The starting design was a 114-residue nanobody (VHH) directed at holo-ACP synthase from Faecalibaculum rodentium, and it had no well-defined position on that target. All structures and outcomes here were predicted computationally, and none was tested by experiment.

Target sequence: MIEGTGCDLVRISRIDRYLDQLETRILSQADRRLAAGFSRKRRLEFAAGRFALKESLVKAFHGTRTAGSFLIETGESGQPVVVGERLRISCSVSHDGEYAMAWVVVES

Starting nanobody: QVQLVESGGGLVQVGGSLRLSCVVSGSDITTAWMGWYRQAPGKRREMVADITSFGLTDYAGSVKGRFTISRDNAKKTSYLQMNNVKPEDTGVYYCRLELGGTYWGQGTQVTVSS

Co-folded model of the target and the binder:
């Protein structure tokens, strides 16, 4: 049964001025280490995707959870994975240079 | 529909303090970005402070260290604490909400006098 869905669209240029704060606040420790090797452009795209995904998760849980309560890691194929949740969470992130988008489905 | 109502404006003496509030109705604000902008007579509307859905903040250089933006999602409210106000802080202060689109309040007048 679908318990919730969420999506979010983020203009990447909007988050540029917050990049360091976002990396500290939203990336896991492992993802911060991964991003440390990226160019600034790649860091920005990566952070924007994680931001959009966390916003989508908040919507999918109907605002009952804070964005900080979700742990997102990078899977074997480079995909985002939400870990440590009892409910089944499917998600995807995409970007096209100007925007990042995330989508989430939460199932019981 | 989404509505933003500013309050707390008025007359304040140089060096004084004032707290502005912006109450949002018609939507949950948990994922919204919020901000305060101001417009003096004959000038363009300028950013004063922004706060993201995660509570990350940014300020115009002219107000850093004097103004503080905050939010209370349970009350659907954004606050602007204005301390050590100066004559150049005089203007109409507008609340901004970014939630799938951009929404503005009607504005509240702040006048700094000696």
């Amino acid at each position: 049964m679908i318990e919730g869905t969420g999506c979010d669209l983020v203009r990447i240029s909007r988050i540029d001025r917050y990049l360091d704060q976002l990396e500290t606040r939203i990336l896991s420790q492992a993802d911060r280490r991964l991003a440390a090797g990226f160019s600034r452009k790649r860091r920005l795209e990566f952070a924007a995707g994680r931001f959009a995904l966390k916003e989508s998760l908040v919507k999918a849980f109907h605002g009952t959870r804070t964005a900080g309560s979700f742990l997102i890691e990078t899977g074997e194929s480079g995909q985002p994975v939400v870990v440590g949740e009892r409910l089944r969470i499917s998600c995807s992130v995409s970007h096209d240079g100007e925007y990042a988008m995330a989508w989430v489905v939460v199932e019981s | 529909q989404v509505q933003l109502v500013e309050s707390g404006g008025g007359l304040v003496q140089v060096g004084g303090s004032l707290r502005l509030s912006c109450v949002v109705s018609g939507s949950d604000i948990t994922t919204a970005w919020m901000g305060w902008y101001r417009q003096a007579p004959g000038k363009r509307r300028e950013m004063v402070a922004d706060i993201t859905s995660f509570g990350l903040t940014d300020y115009a250089g002219s107000v850093k260290g004097r103004f503080t933006i905050s939010r209370d999602n349970a009350k659907k409210t954004s606050y602007l604490q204005m301390n050590n106000v100066k004559p150049e802080d005089t203007g109409v202060y507008y609340c901004r909400l970014e939630l799938g689109g951009t929404y503005w309040g009607q504005g509240t007048q702040v006048t700094v006098s000696s």

Residues are numbered sequentially along each chain, not by an antibody scheme, and all substitutions are in the binder. Each variant was made from and compared with the best design so far, the parent sequence, which changed only where stated.

The first variant was L56F, in CDR2, where the leucine had no contacts that could be assigned. With it in place, the target was predicted to be engaged less well than by the parent sequence. The binder remained unplaced, so no structural reason could be given.

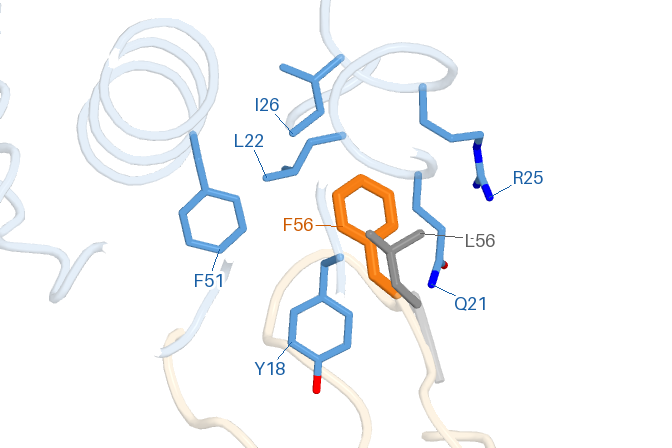
L56F near the target's Y18, L22 and F51, with the old side chain in gray, the new one in orange and target residues in blue. Each close-up shows one of several predicted models, with close polar atoms joined by dashes; the description keeps to bonds found in a majority of the models.

L56N put a small amide at the same position. With it applied, predicted binding was reduced, and again there was no reliable pose to explain why.

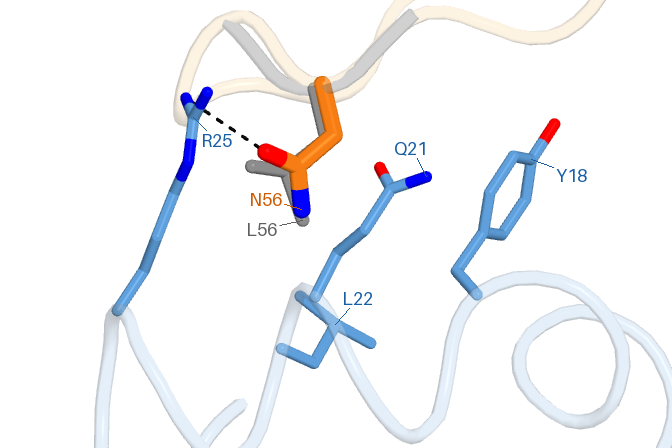
L56N with the target's Y18, Q21, L22 and R25.

F54L replaced a CDR2 phenylalanine, also without defined contacts. It appeared to improve predicted binding greatly, and the variant became the parent sequence. The binder now settled on a helical surface, with its L54 against the target's I26, F51, K54, E55 and A67. Leucine probably fitted a partly hydrophobic recess that a rigid ring could not.

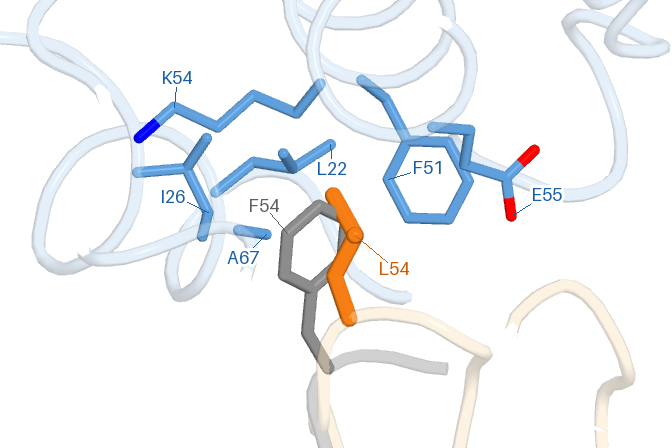
F54L among the target's I26, F51, K54, E55 and A67.

The next variant combined W33Y and D58Q. The binder's W33, in CDR1, had rested on the target's R14, I15, Y18 and F51, while its D58, in CDR2, had formed a salt bridge with R17 and touched Y18. Relative to the parent sequence, predicted affinity was sharply lowered. The pose became uncertain, and the smaller ring, the lost charge or both could have been responsible.

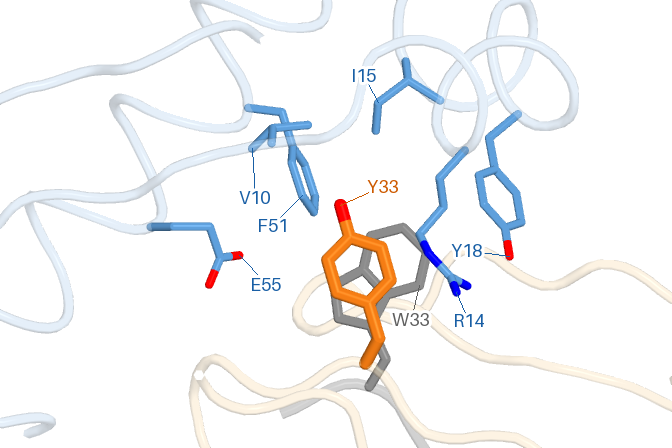
W33Y with the target's R14, I15, Y18 and F51.

E98D shortened a CDR3 glutamate that only grazed the target's R14. With it in place, the modelled target was engaged about as well as before. The aspartate formed a salt bridge with R14, but the gain may have been offset by the cost of taking both charges out of water.

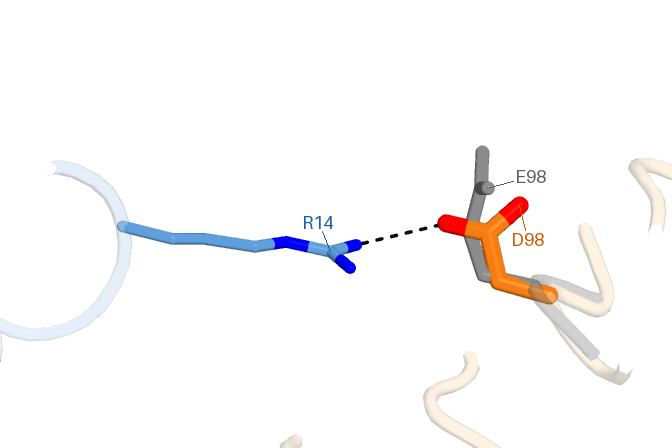
E98D beside the target's R14.

L56Q altered a leucine that now lay against the target's Y18, Q21, L22, R25 and F51. With it applied, binding was expected to be greatly reduced. No dependable pose remained, suggesting that an amide was a poor partner for this largely nonpolar patch.

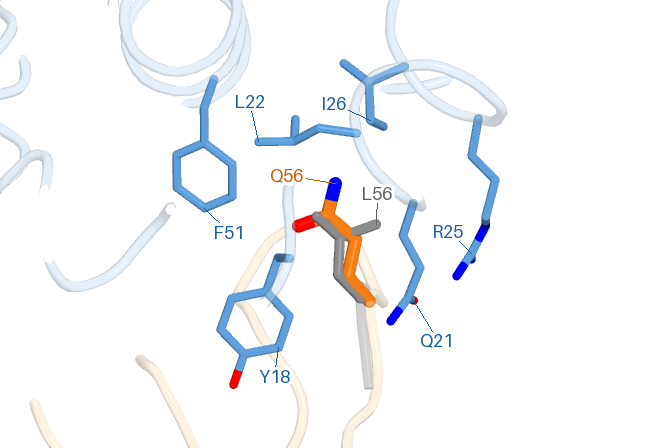
L56Q, laid onto the earlier design's pose, with the target's Y18, L22 and F51.

T31V and D58W came together. The binder's T31, in CDR1, had touched the target's K59, and its D58 had paired with R17 and leaned on Y18. The combination appeared to improve predicted binding and became the parent sequence. V31 contacted both V58 and K59 of the target, while the binder's W58 lay against R17 and Y18. Added nonpolar contact plausibly outweighed the lost salt bridge, though neither substitution could be credited separately.

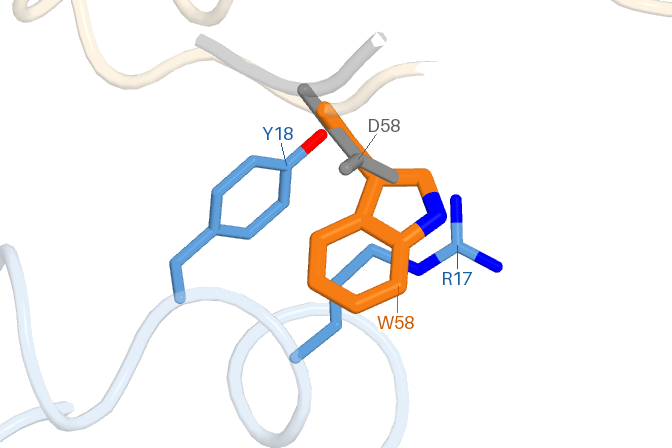
D58W with the target's R17 and Y18.

W33F replaced the tryptophan that covered the target's R14, I15, Y18 and F51 and by now also hydrogen-bonded to E55. Predicted affinity was neither appreciably raised nor lowered. Phenylalanine lost the hydrogen bond and the Y18 contact but kept the rest. Other contacts shifted, including a new salt bridge from the binder's D50 to the target's R14, which may have compensated.

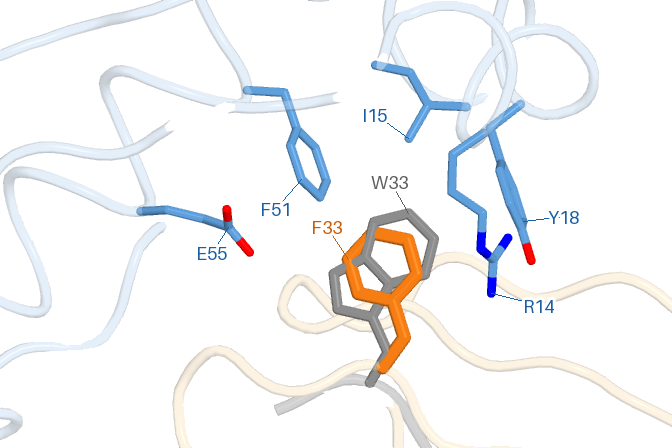
W33F with the target's R14, I15, Y18, F51 and E55.

G55N was paired with L56F in CDR2. The glycine's backbone had hydrogen-bonded to the target's R25, and the leucine had occupied the patch around Y18, L22 and F51. With both in place, the target was predicted to be engaged far less well. The binder could no longer be placed reliably. Crowding by the ring or a changed loop shape were both possible causes.

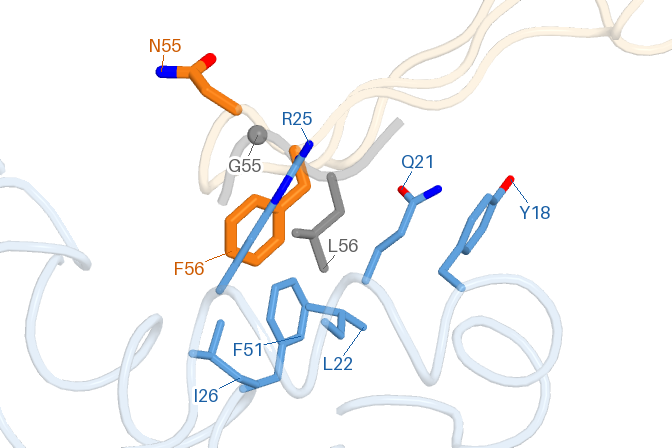
G55N and L56F with the target's Y18, L22, R25 and F51.

S53K replaced a CDR2 serine that nestled against the target's E55 and hydrogen-bonded to it. With it applied, modelled binding was greatly reduced. Lysine reached the target's D8 to form a salt bridge, but also came close to the positive K59, and the side chains at binder positions 33 and 53 both lost their hydrogen bonds to E55. Repulsion and these losses likely outweighed the new bonds.

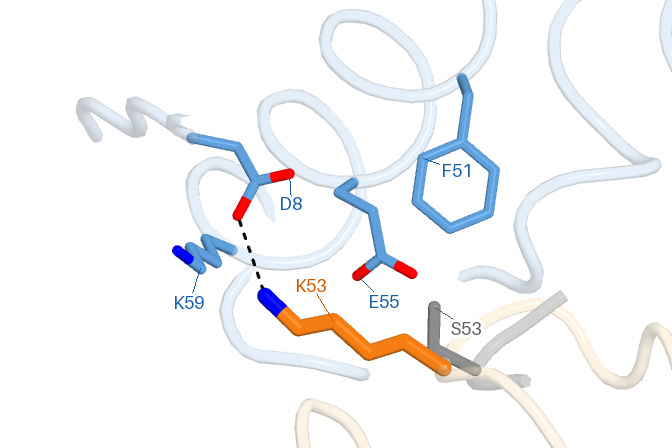
S53K with the target's D8, E55 and K59.

T52N changed a CDR2 threonine that sat against the target's Y18 and F51. It appeared to impair predicted binding severely. The pose was no longer well defined, perhaps because the amide suited those two rings less well than threonine's compact, methyl-bearing side chain.

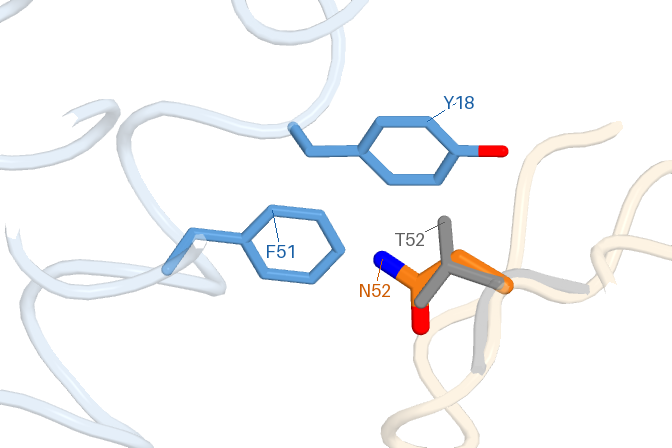
T52N with the target's Y18 and F51.

L54T shortened the leucine lodged against the target's I26, F51 and K54. Relative to the parent sequence, predicted affinity fell steeply. No convincing pose was found. Threonine was probably too short and polar for the recess, just as phenylalanine had seemed too bulky.

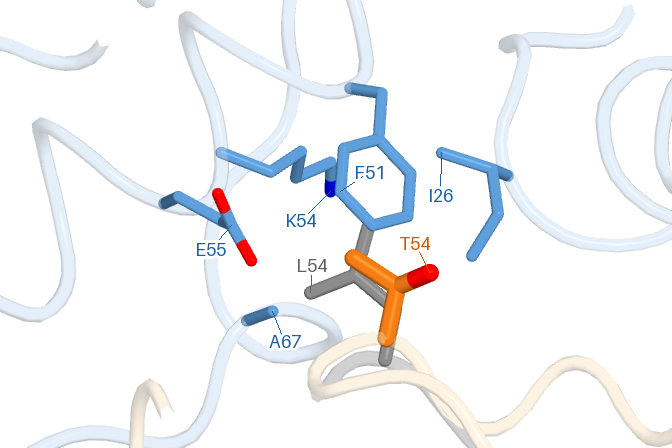
L54T, laid onto the earlier design's pose, with the target's I26, F51 and K54.

D50E lengthened a CDR2 aspartate that only brushed the target's R17 and Y18. With it in place, the target was predicted to be engaged better, and the variant became the parent sequence. Glutamate formed a salt bridge with the target's R14 and a hydrogen bond with Y18. The extra methylene apparently let one carboxylate reach both partners.

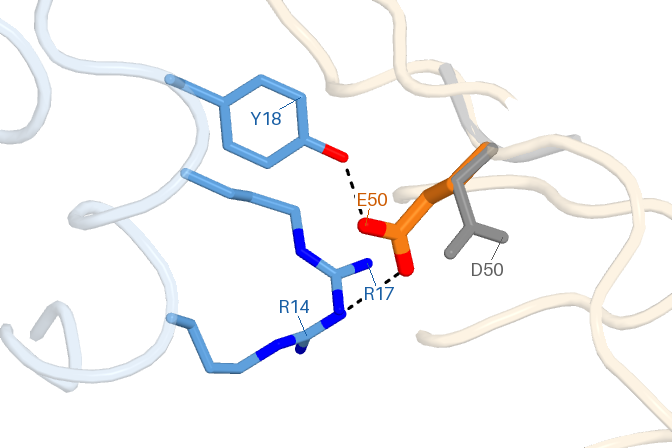
D50E with the target's R14, R17 and Y18.

L56V trimmed the leucine, which at this stage touched the target's Y18, Q21, L22, R25, I26 and F51. With it applied, binding was expected to be much reduced. Valine kept the first four contacts but missed I26 and F51, and the salt bridge from the binder's E50 to R14 disappeared. The position seemed to need reach as well as hydrophobicity.

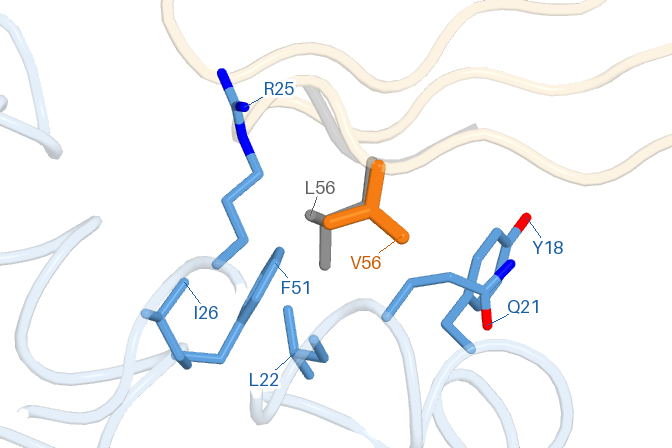
L56V with the target's Y18, L22, I26 and F51.

V31E and T52I were made together. The valine had contacted the target's V58 and K59, and the threonine Y18 and F51. The pair appeared to impair predicted binding greatly. The binder's E31 formed a salt bridge with K59 but left the target's V58, while I52 kept both aromatic contacts. The binder's W33 lost its contacts with the target's Y18 and E55, and its L54 parted from the target's K54. Disturbed packing was the likely cost, though it could not be assigned to either substitution.

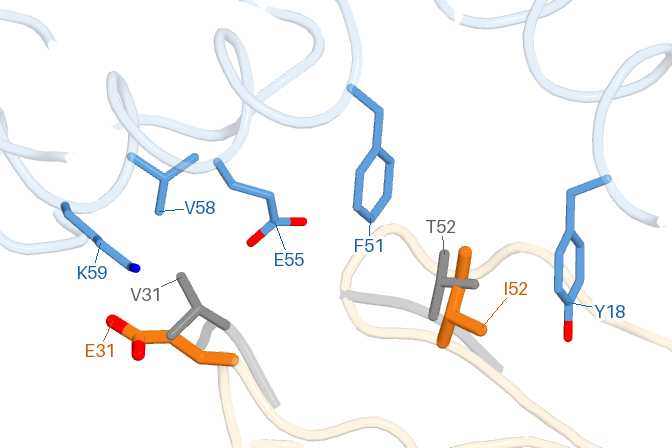
V31E and T52I with the target's Y18, F51, V58 and K59.

G55Q added a side chain where glycine now made only marginal contact with the target's R25. Predicted affinity stayed about level with that of the parent sequence. The glutamine hydrogen-bonded to R25 through its backbone, as glycine had earlier, and the binder's E98 paired with the target's R14. The new side chain seemed to be tolerated without contributing much.

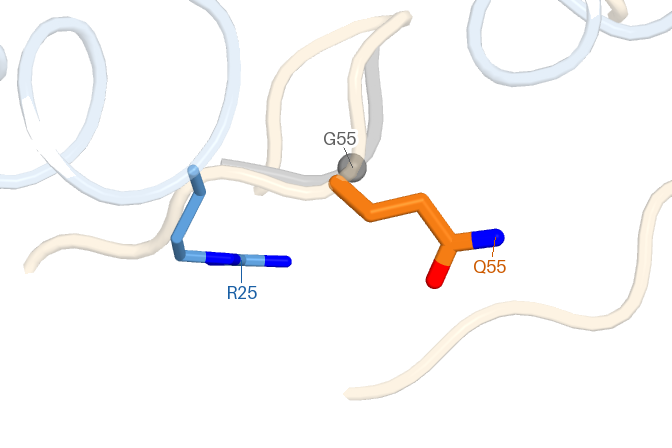
G55Q beside the target's R25.

E50V removed the carboxylate that bonded to the target's R14 and Y18. With it in place, the modelled target was engaged far less well. The pose became uncertain, presumably because valine could make neither polar interaction.

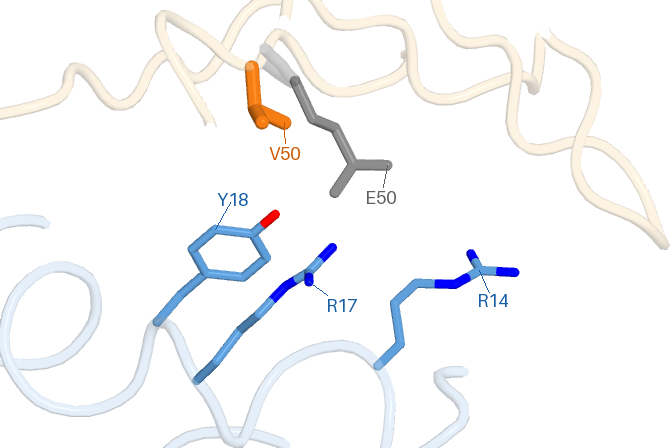
E50V with the target's R14, R17 and Y18.

L56Q was tried again, now with the leucine spanning the target's Y18, Q21, L22, R25, I26 and F51. With it applied, predicted binding was greatly reduced. The binder again lacked a reliable pose, suggesting that gains elsewhere could not replace this hydrophobic contact.

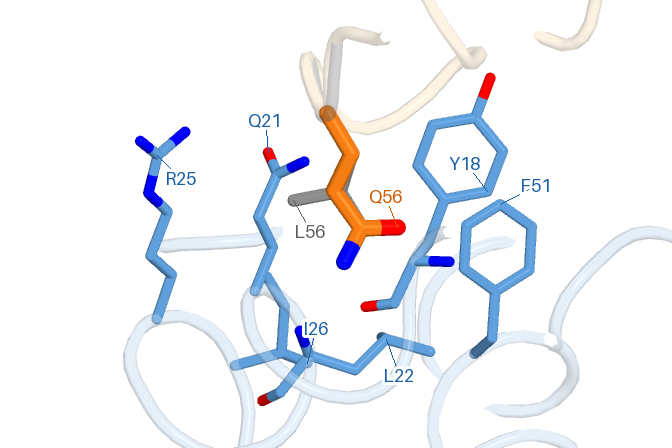
L56Q, laid onto the earlier design's pose, with the target's Y18, L22, I26 and F51.

E50M exchanged the glutamate bonded to the target's R14 and Y18 for an uncharged side chain of similar length. It appeared to impair predicted binding severely. No clear pose emerged, which, together with the valine result, implied that the carboxylate mattered and length alone was not enough.

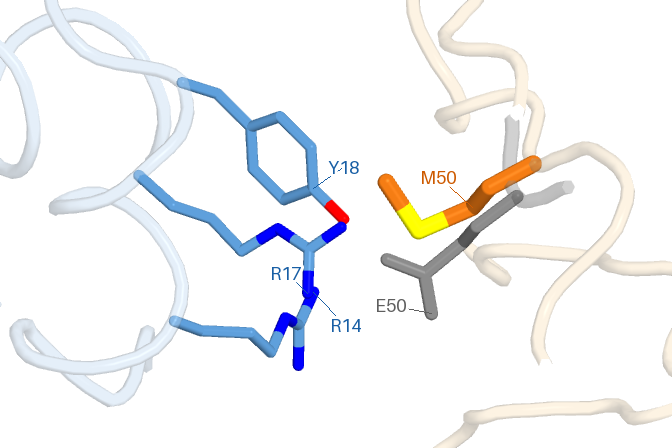
E50M with the target's R14, R17 and Y18.

The best design overall carried T31V, D50E, F54L and D58W. It was predicted to bind far better than the starting design, with a confidently modelled interface.

Final nanobody: QVQLVESGGGLVQVGGSLRLSCVVSGSDITVAWMGWYRQAPGKRREMVAEITSLGLTWYAGSVKGRFTISRDNAKKTSYLQMNNVKPEDTGVYYCRLELGGTYWGQGTQVTVSS

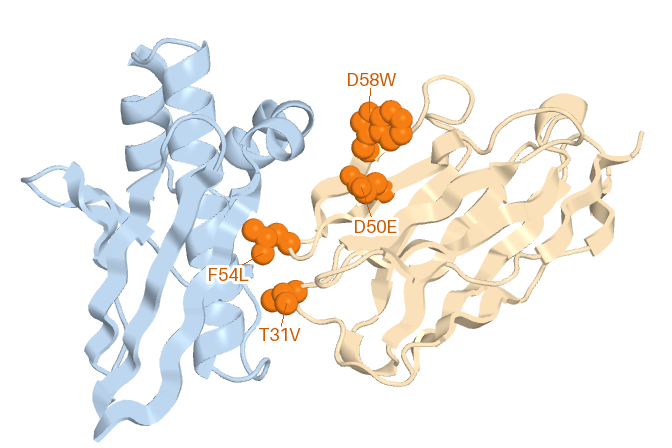
The final complex, with the target in pale blue, the binder in pale orange and the side chains that differ from the start as orange spheres.

The predictions favored a binder that covered the target's helical face around Y18 and F51, mainly with CDR2. Leucines at binder positions 54 and 56 supplied the hydrophobic core, both reaching the target's I26 and F51. Around them, the preferred binder residues were glutamate at 50 for the target's R14 and Y18, threonine at 52 against Y18 and F51, and serine at 53 for E55. Position 33 accepted tryptophan or phenylalanine. Valine at 31 and tryptophan at 58 were favored as a pair, while 55 tolerated glutamine and 98 either acid.

The predictions argued against shorter, polar or aromatic replacements for either leucine, nonpolar residues at binder position 50, asparagine at 52 and lysine at 53. An extra salt bridge was not enough in itself: those from binder position 98 came with no gain, and those from 31 and 53 appeared in much poorer variants that had lost other contacts.